Side-chain edits in a minibinder for a MerR-type protein

The target is a bacterial HTH merR-type domain-containing protein.

Target sequence: MIVGPISMTPDPDKAVYVISVAAELAGVHAQTLRIYERKGLLEPARTPGGSRRYSEIDIALLRRIQELTNEGLNLAGVKRVLELERRLTQLEIEMQQLQVAANATVMETHRHYRRDLVPLEQSVVPWLDPRRRR

Starting minibinder, 81 residues: SNLSKLEEAFIAIFIENLMKFKASGGKDPQKYIDRAISGYKRAAKEMPGEKSPYSLDDVEKIIRAVLKWADRRVKAAKAAQ

In silico complex, binder last:
Amino acid sequence: MIVGPISMTPDPDKAVYVISVAAELAGVHAQTLRIYERKGLLEPARTPGGSRRYSEIDIALLRRIQELTNEGLNLAGVKRVLELERRLTQLEIEMQQLQVAANATVMETHRHYRRDLVPLEQSVVPWLDPRRRR
Amino acid sequence: SNLSKLEEAFIAIFIENLMKFKASGGKDPQKYIDRAISGYKRAAKEMPGEKSPYSLDDVEKIIRAVLKWADRRVKAAKAAQ
């Protein structure tokens, strides 16, 4: 998609927020953001000049981290929760892809069966009309 | 490390319980919390040389936080249908 300079359709993965705005939106001090980065909980993008930029996804992650710490988890526990959430999401994607692939295989089998040129399980259906085999 | 074996078992036990919770439509979350905690306790007992990075209280907090998150996803998916 081509997005013009005045587009109001934000890409949630686009890193646009400076550290002070991200800190305000997440309800933390900027130093907390640096700590989370050093601890591997967050990896903000960098401008060519080296300045940190945060995306909407980063801000949502920051809010999630704060929610978990407010529930009493230490940062090790927070890392575990985030990893479990990531793995479940990935597993759900893989299961959906497997289901789509299985459905496509069934549809191909049905199309092949309905061409009337392929004999089918005649031993299982003894009254199957032989003329359909042609 | 020994620590990674018990943690791997915890992850596997909890993911299994989360999938069953989601398949139930998000019903009876306490059942799946109890099963996950029980599974972790059994794994720890069978690996007595493994150190846990988590207390049982920490494990319960982790389980509750992820299950709450999963429940919100189940409800959001139903609302989108």
């Amino acid at each position: 998609m081509i997005v013009g300079p005045i587009s109001m359709t934000p890409d949630p993965d686009k890193a646009v927020y400076v550290i002070s705005v991200a800190a305000e939106l997440a309800g933390v001090h900027a130093q907390t953001l640096r700590i989370y980065e050093r601890k591997g909980l967050l990896e903000p993008a960098r401008t060519p000049g080296g300045s940190r930029r945060y995306s909407e996804i980063d801000i949502a992650l920051l809010r999630r981290i704060q929610e978990l710490t407010n529930e009493g988890l230490n940062l090790a526990g927070v890392k575990r929760v985030l990893e479990l959430e990531r793995r479940l999401t990935q597993l759900e994607i893989e299961m959906q892809q497997l289901q789509v692939a299985a459905n496509a295989t069934v549809m191909e089998t049905h199309r092949h069966y309905r061409r009337d040129l392929v004999p089918l399980e005649q031993s299982v259906v003894p009254w199957l009309d032989p003329r359909r085999r042609r | 490390s020994n620590l990674s074996k018990l943690e791997e078992a915890f992850i596997a036990i909890f993911i299994e319980n989360l999938m069953k919770f989601k398949a139930s439509g998000g019903k009876d979350p306490q059942k799946y919390i109890d099963r996950a905690i029980s599974g972790y306790k059994r794994a720890a007992k069978e690996m007595p040389g493994e150190k846990s990075p988590y207390s049982l209280d920490d494990v319960e907090k982790i389980i509750r936080a992820v299950l709450k998150w999963a429940d919100r996803r189940v409800k959001a998916a139903k609302a989108a249908q």

All structures here, and the effects judged from their interfaces, are computed rather than measured.

Q: Binder Y54 sits in a loop, lying against target R80 and hydrogen bonding to it. A65, in helix 3, touches target V81 and makes a backbone hydrogen bond with target R64. What does Y54E+A65Y do?

A: Predicted affinity decreases, so the starting design stays. The mutant has no reliable placement on the target. Losing the ring beside R80 or crowding the space near V81 could each be responsible.

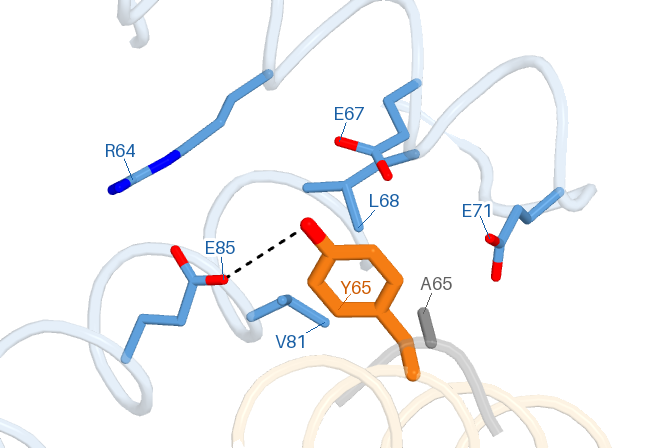
A65Y near target R64, L68 and V81, with the old side chain gray, the new one orange and target residues blue. Throughout, dashed lines are the polar contacts of just the one model drawn; some don't hold up in repeat predictions, and the text doesn't count them.

Q: On binder helix 3, K61 rests against target L73 and K68 forms a salt bridge with target E71. How does K61V+K68Y fare?

A: Computed binding goes down sharply, and the new contacts are uncertain. Tyrosine cannot replace the charge facing E71, and valine is short and less suited to a helix, so either edit may contribute.

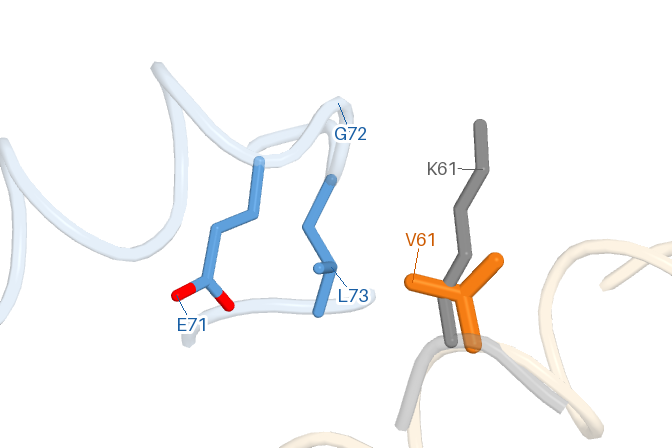
K61V overlaid on the earlier design's pose, beside target E71, G72 and L73.

Q: Binder I62, also in helix 3, nestles against target G77, R80 and V81. What happens with I62Q?

A: This edit is expected to reduce affinity greatly. No dependable bound arrangement emerges, but a polar amide probably makes a poor substitute for a hydrocarbon against glycine and valine.

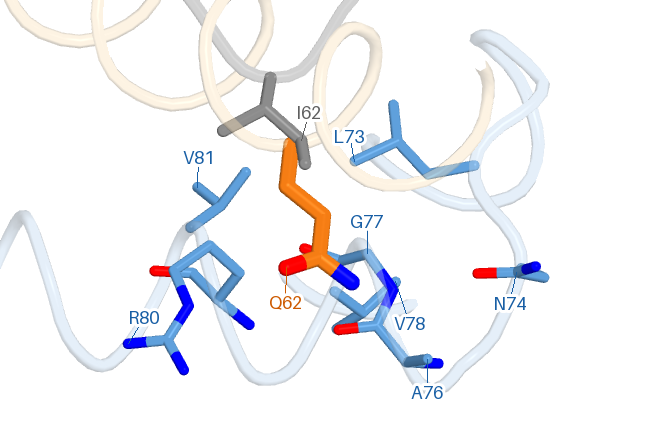
I62Q overlaid on the earlier design's pose, near target G77, R80 and V81.

Q: F14 in binder helix 1 touches target L84, while binder K61 touches target L73. What comes of F14M+K61Y?

A: Predicted affinity falls steeply, and it is unclear how the mutant would sit. Methionine may cover L84 less well than a ring, or tyrosine may fit badly beside L73. This pair cannot separate the two.

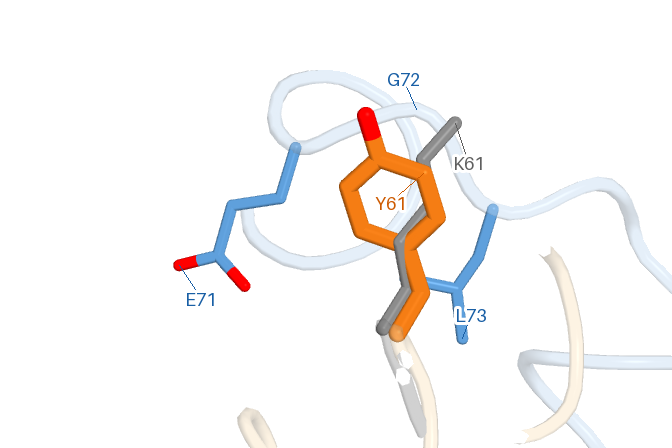
The K61Y edit of the pair, overlaid on the earlier design's pose by target E71, G72 and L73.

Q: The large ring system of W69, in binder helix 3, lies across target R64, E85 and L88. What is the effect of W69K?

A: There is a large drop in computed binding, with no trustworthy contacts to inspect. Lysine could in principle pair with E85, but it likely gives up too much packing surface.

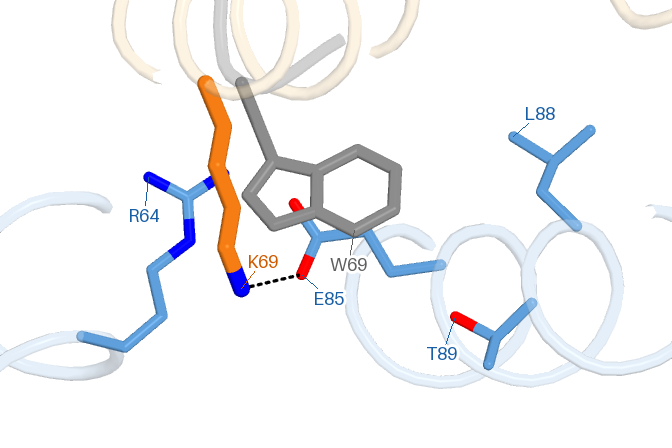
W69K among target R64, E85, L88 and T89.

Q: What does K61Y do alone, replacing the binder lysine that leans on target L73?

A: Predicted affinity again decreases greatly, so this edit is costly even without F14M. The bound geometry is unresolved, though a rigid ring may be harder to accommodate here than a flexible chain.

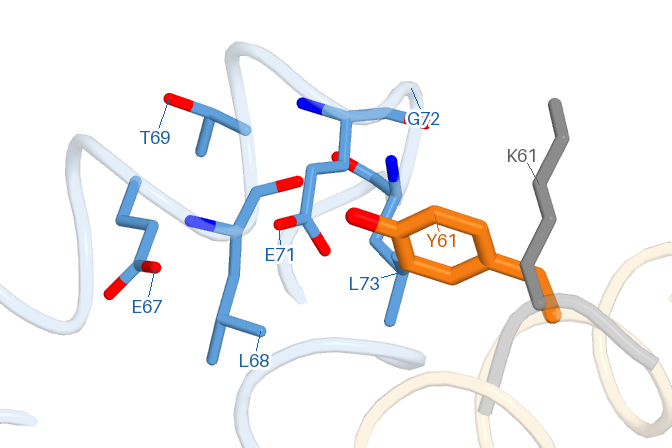
K61Y overlaid on the earlier design's pose, near target L68, E71, G72 and L73.

Q: Binder E7, in helix 1, makes a salt bridge with target R80. How does E7Q compare?

A: Computed binding goes far down, and the mutant cannot be placed with confidence. Glutamine keeps roughly the shape of glutamate without its charge, which suggests that attraction to R80 matters.

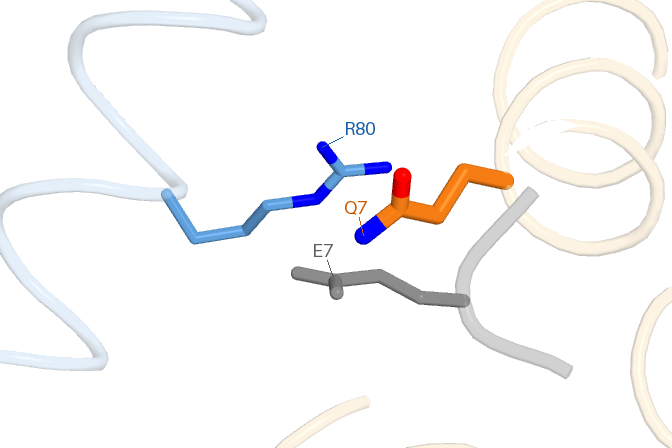
E7Q beside target R80.

Q: Binder R72, in helix 3, pairs with target E67 but also sits near the positive charge of target R64. Binder K61 contacts target L73. What about K61M+R72N?

A: The pair is expected to reduce affinity. Its contacts are uncertain, but losing the E67 salt bridge may outweigh any relief from repulsion. The methionine's share is unknown.

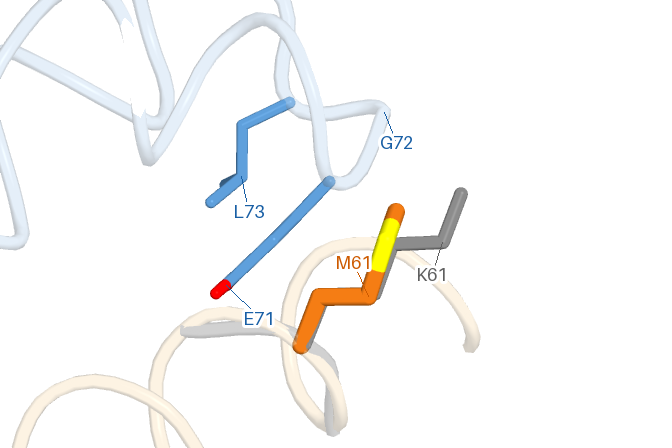
K61M next to target E71, G72 and L73.

Q: Along binder helix 1, E7 pairs with target R80 and K22 with target E92. What follows from E7L+K22Q?

A: Predicted affinity drops a long way, leaving no clear binding mode. Both edits remove a salt-bridging charge. The result agrees with E7Q, but it does not establish a separate cost for K22Q.

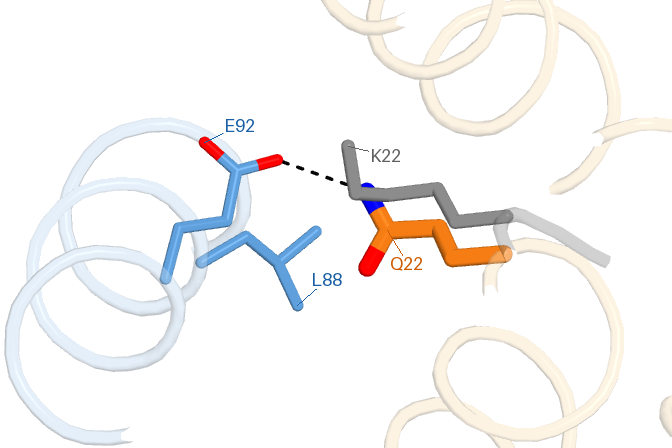
K22Q near target L88 and E92.

Q: Back at binder W69, which covers target R64, E85 and L88, how does W69Y do?

A: Computed binding goes down, though less severely than with lysine. The tyrosine's position is uncertain. Plausibly, a smaller aromatic ring preserves only part of the packing that tryptophan offers.

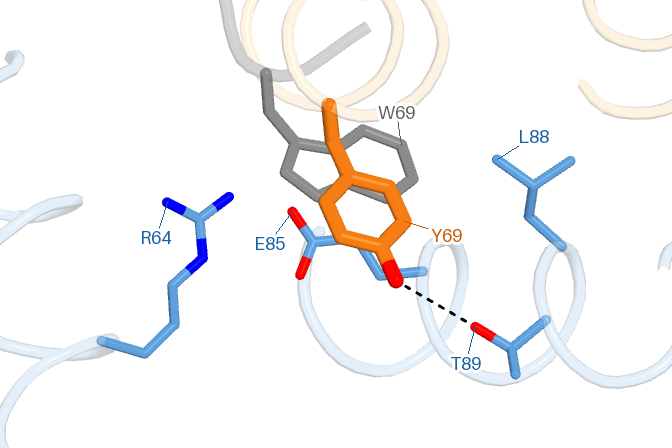
W69Y with target R64, E85, L88 and T89.

Q: Binder R72 has both negative E67 and positive R64 as neighbours on the target. What if R72D reverses its charge?

A: Predicted affinity decreases, and no new pairing can be confirmed. Aspartate might attract R64, but it is short and may be repelled by E67, the arginine's former partner.

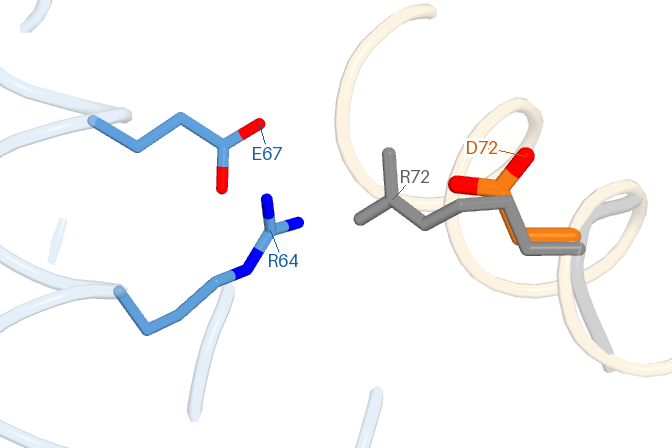
R72D overlaid on the earlier design's pose, by target R64 and E67.

Q: Next along binder helix 3, R73 forms a salt bridge with target E92. What does R73H do?

A: It is expected to reduce affinity substantially, and the complex is too uncertain to read. Histidine is shorter and mostly neutral, so it probably cannot sustain the pairing with E92.

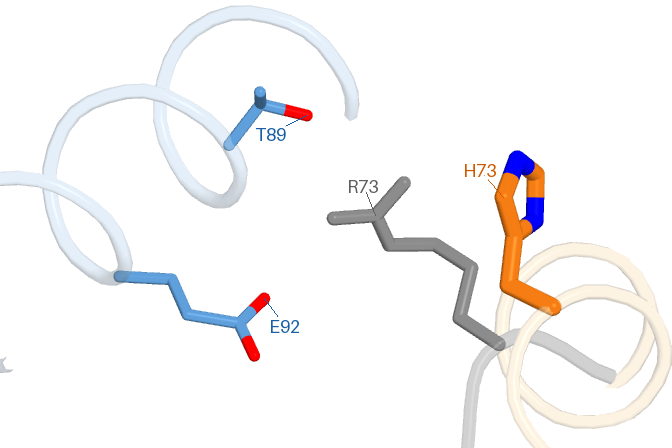
R73H near target T89 and E92.

Q: How does W69R fare, putting arginine where the binder's tryptophan meets target R64, E85 and L88?

A: Computed binding falls heavily, with no settled placement. Both positive replacements do worse than tyrosine, hinting that this patch prefers an aromatic surface. The starting sequence is still the best design so far.

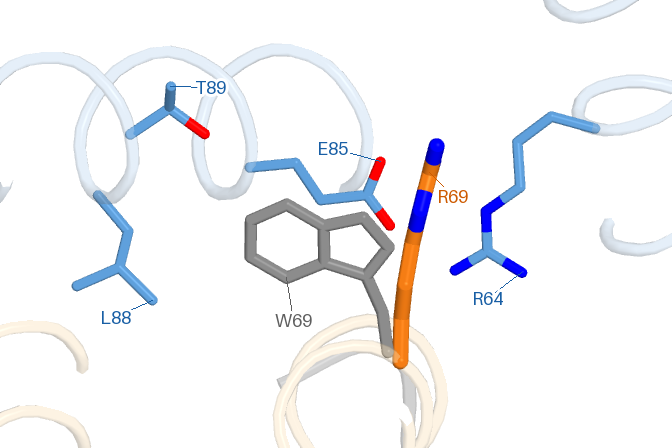
W69R overlaid on the earlier design's pose, among target R64, E85 and L88.

Q: Binder L18, in helix 1, presses against target L88. What happens with L18V?

A: Predicted affinity increases greatly, making this mutant the best design so far, and L18V is carried forward. V18 still touches L88, and nearby binder I15 gains contact with target R87. The smaller hydrophobic side chain may let helix 1 settle more comfortably, although so modest a change in contacts does not fully explain the gain.

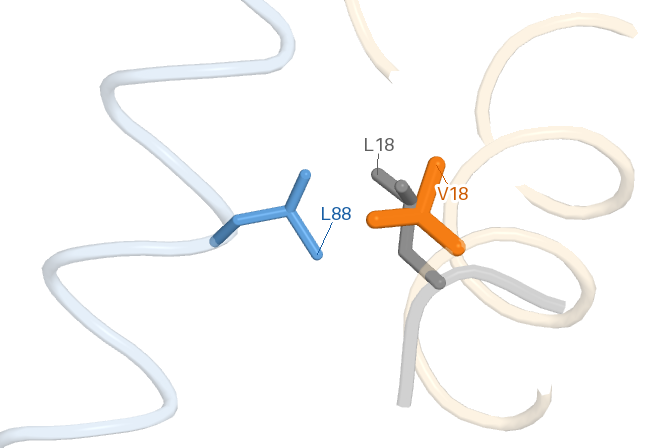
L18V beside target L88.

Q: In helix 1 of this design, I15 touches target R87 and L88, and K22 pairs with target E92. What does adding I15M+K22N do?

A: Computed binding goes down sharply, and neither edit is kept. M15 holds on to L88 but trades R87 for target L91, while N22 finds no lasting partner. Binder I11 also loses contact with target R80, and binder M19 with target L88. The missing salt bridge and the shifted packing are both plausible causes.

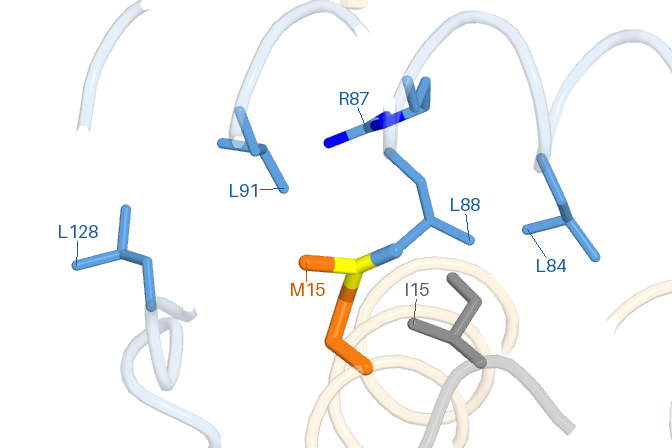
I15M among target L84, R87, L88 and L91.

Q: In the L18V design, I11 in helix 1 lies against target R80, L84 and R87, while D58 in helix 3 only grazes target N74. How does I11Q+D58Q compare?

A: The pair is expected to enhance affinity, and it joins L18V in the best design so far. Q11 hydrogen bonds to R80. Q58 hydrogen bonds to the backbone of target G72 and N74 and rests against target L73 and N74. Binder K61 loses its own hydrogen bond to the G72 backbone and packs against that residue instead.

Glutamine reaches farther than aspartate and can donate hydrogen bonds, which may suit this target loop. Because the edits come together, neither can be given the credit alone.

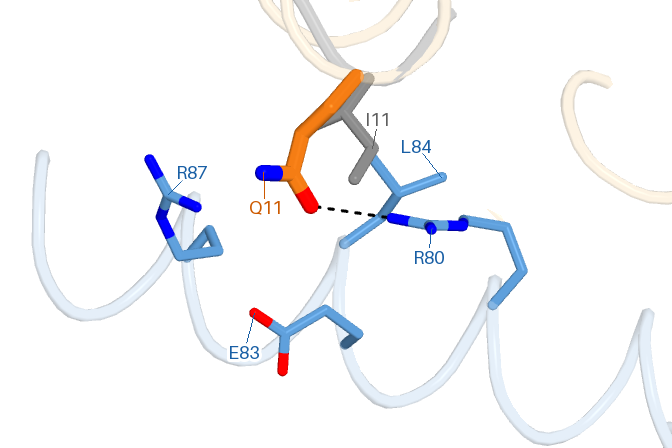
I11Q near target R80, E83, L84 and R87.

Q: Binder Y54 now touches target A76 and R80 from its loop and hydrogen bonds to R80. What happens when Y54F removes its hydroxyl?

A: Predicted affinity is essentially unchanged, so the tyrosine stays. F54 lacks the hydrogen bond but contacts target A76, G77 and R80. Binder Q11 switches its hydrogen bond from R80 to target R87, binder Q58 gains one to target N74, and binder F10 picks up target L84. Meanwhile, binder K68 loses its salt bridge with target E71. The hydroxyl may matter little, or these shifts may offset its loss.

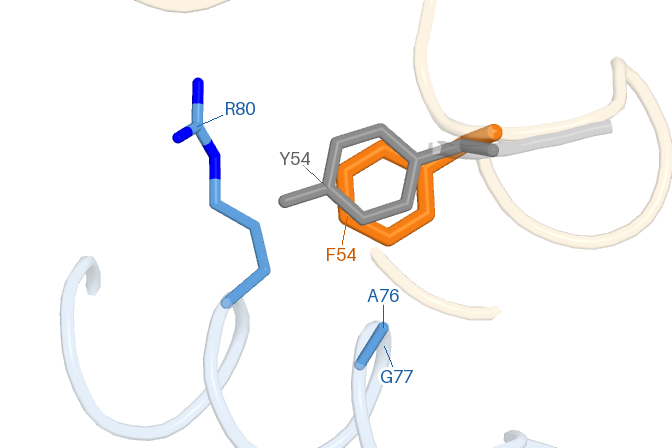
Y54F beside target A76, G77 and R80.

The best design overall is I11Q+L18V+D58Q, with a confidently modelled interface and a predicted affinity far above that of the start.

Final sequence: SNLSKLEEAFQAIFIENVMKFKASGGKDPQKYIDRAISGYKRAAKEMPGEKSPYSLDQVEKIIRAVLKWADRRVKAAKAAQ

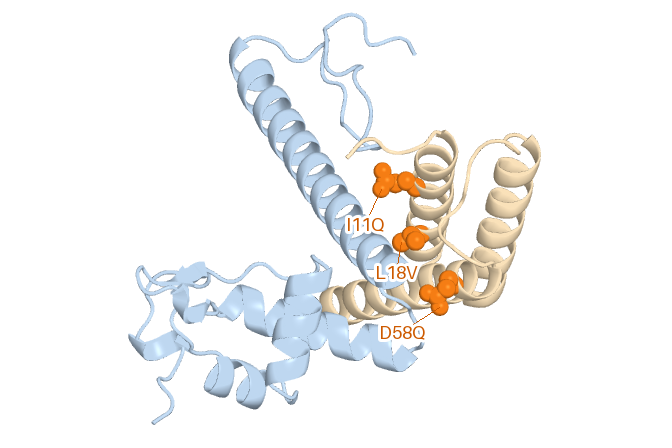
The whole final complex, with the target pale blue, the binder pale orange and the side chains of I11Q, L18V and D58Q as orange spheres.

For this target, the predictions favor a hydrophobic face built from binder helices 1 and 3. I62, A65 and V66 gather around target V81, while F14, I15, V18, M19 and W69 cover the stretch through target L84, L88 and M95. The clearest preferences are a compact valine over leucine at binder position 18, a nonpolar side chain at 62 and a broad aromatic ring at 69.

Around that face, they favor complementary charges: binder E7 with target R80, binder K22 and R73 with target E92, and binder K68 and R72 with target E71 and E67, respectively. Single edits support the charges at 7, 72 and 73, whereas 22 and 68 change only alongside other positions. Glutamines at binder positions 11 and 58 are favored as a pair, offering hydrogen bonds to target R80 and the target's loop from G72 to N74. At binder position 54, tyrosine and phenylalanine serve about equally.

The predictions argue against neutralizing or reversing the binder's salt-bridging charges, placing glutamine at 62 or tyrosine at 61, and exchanging W69 for a smaller ring or, especially, a positively charged chain.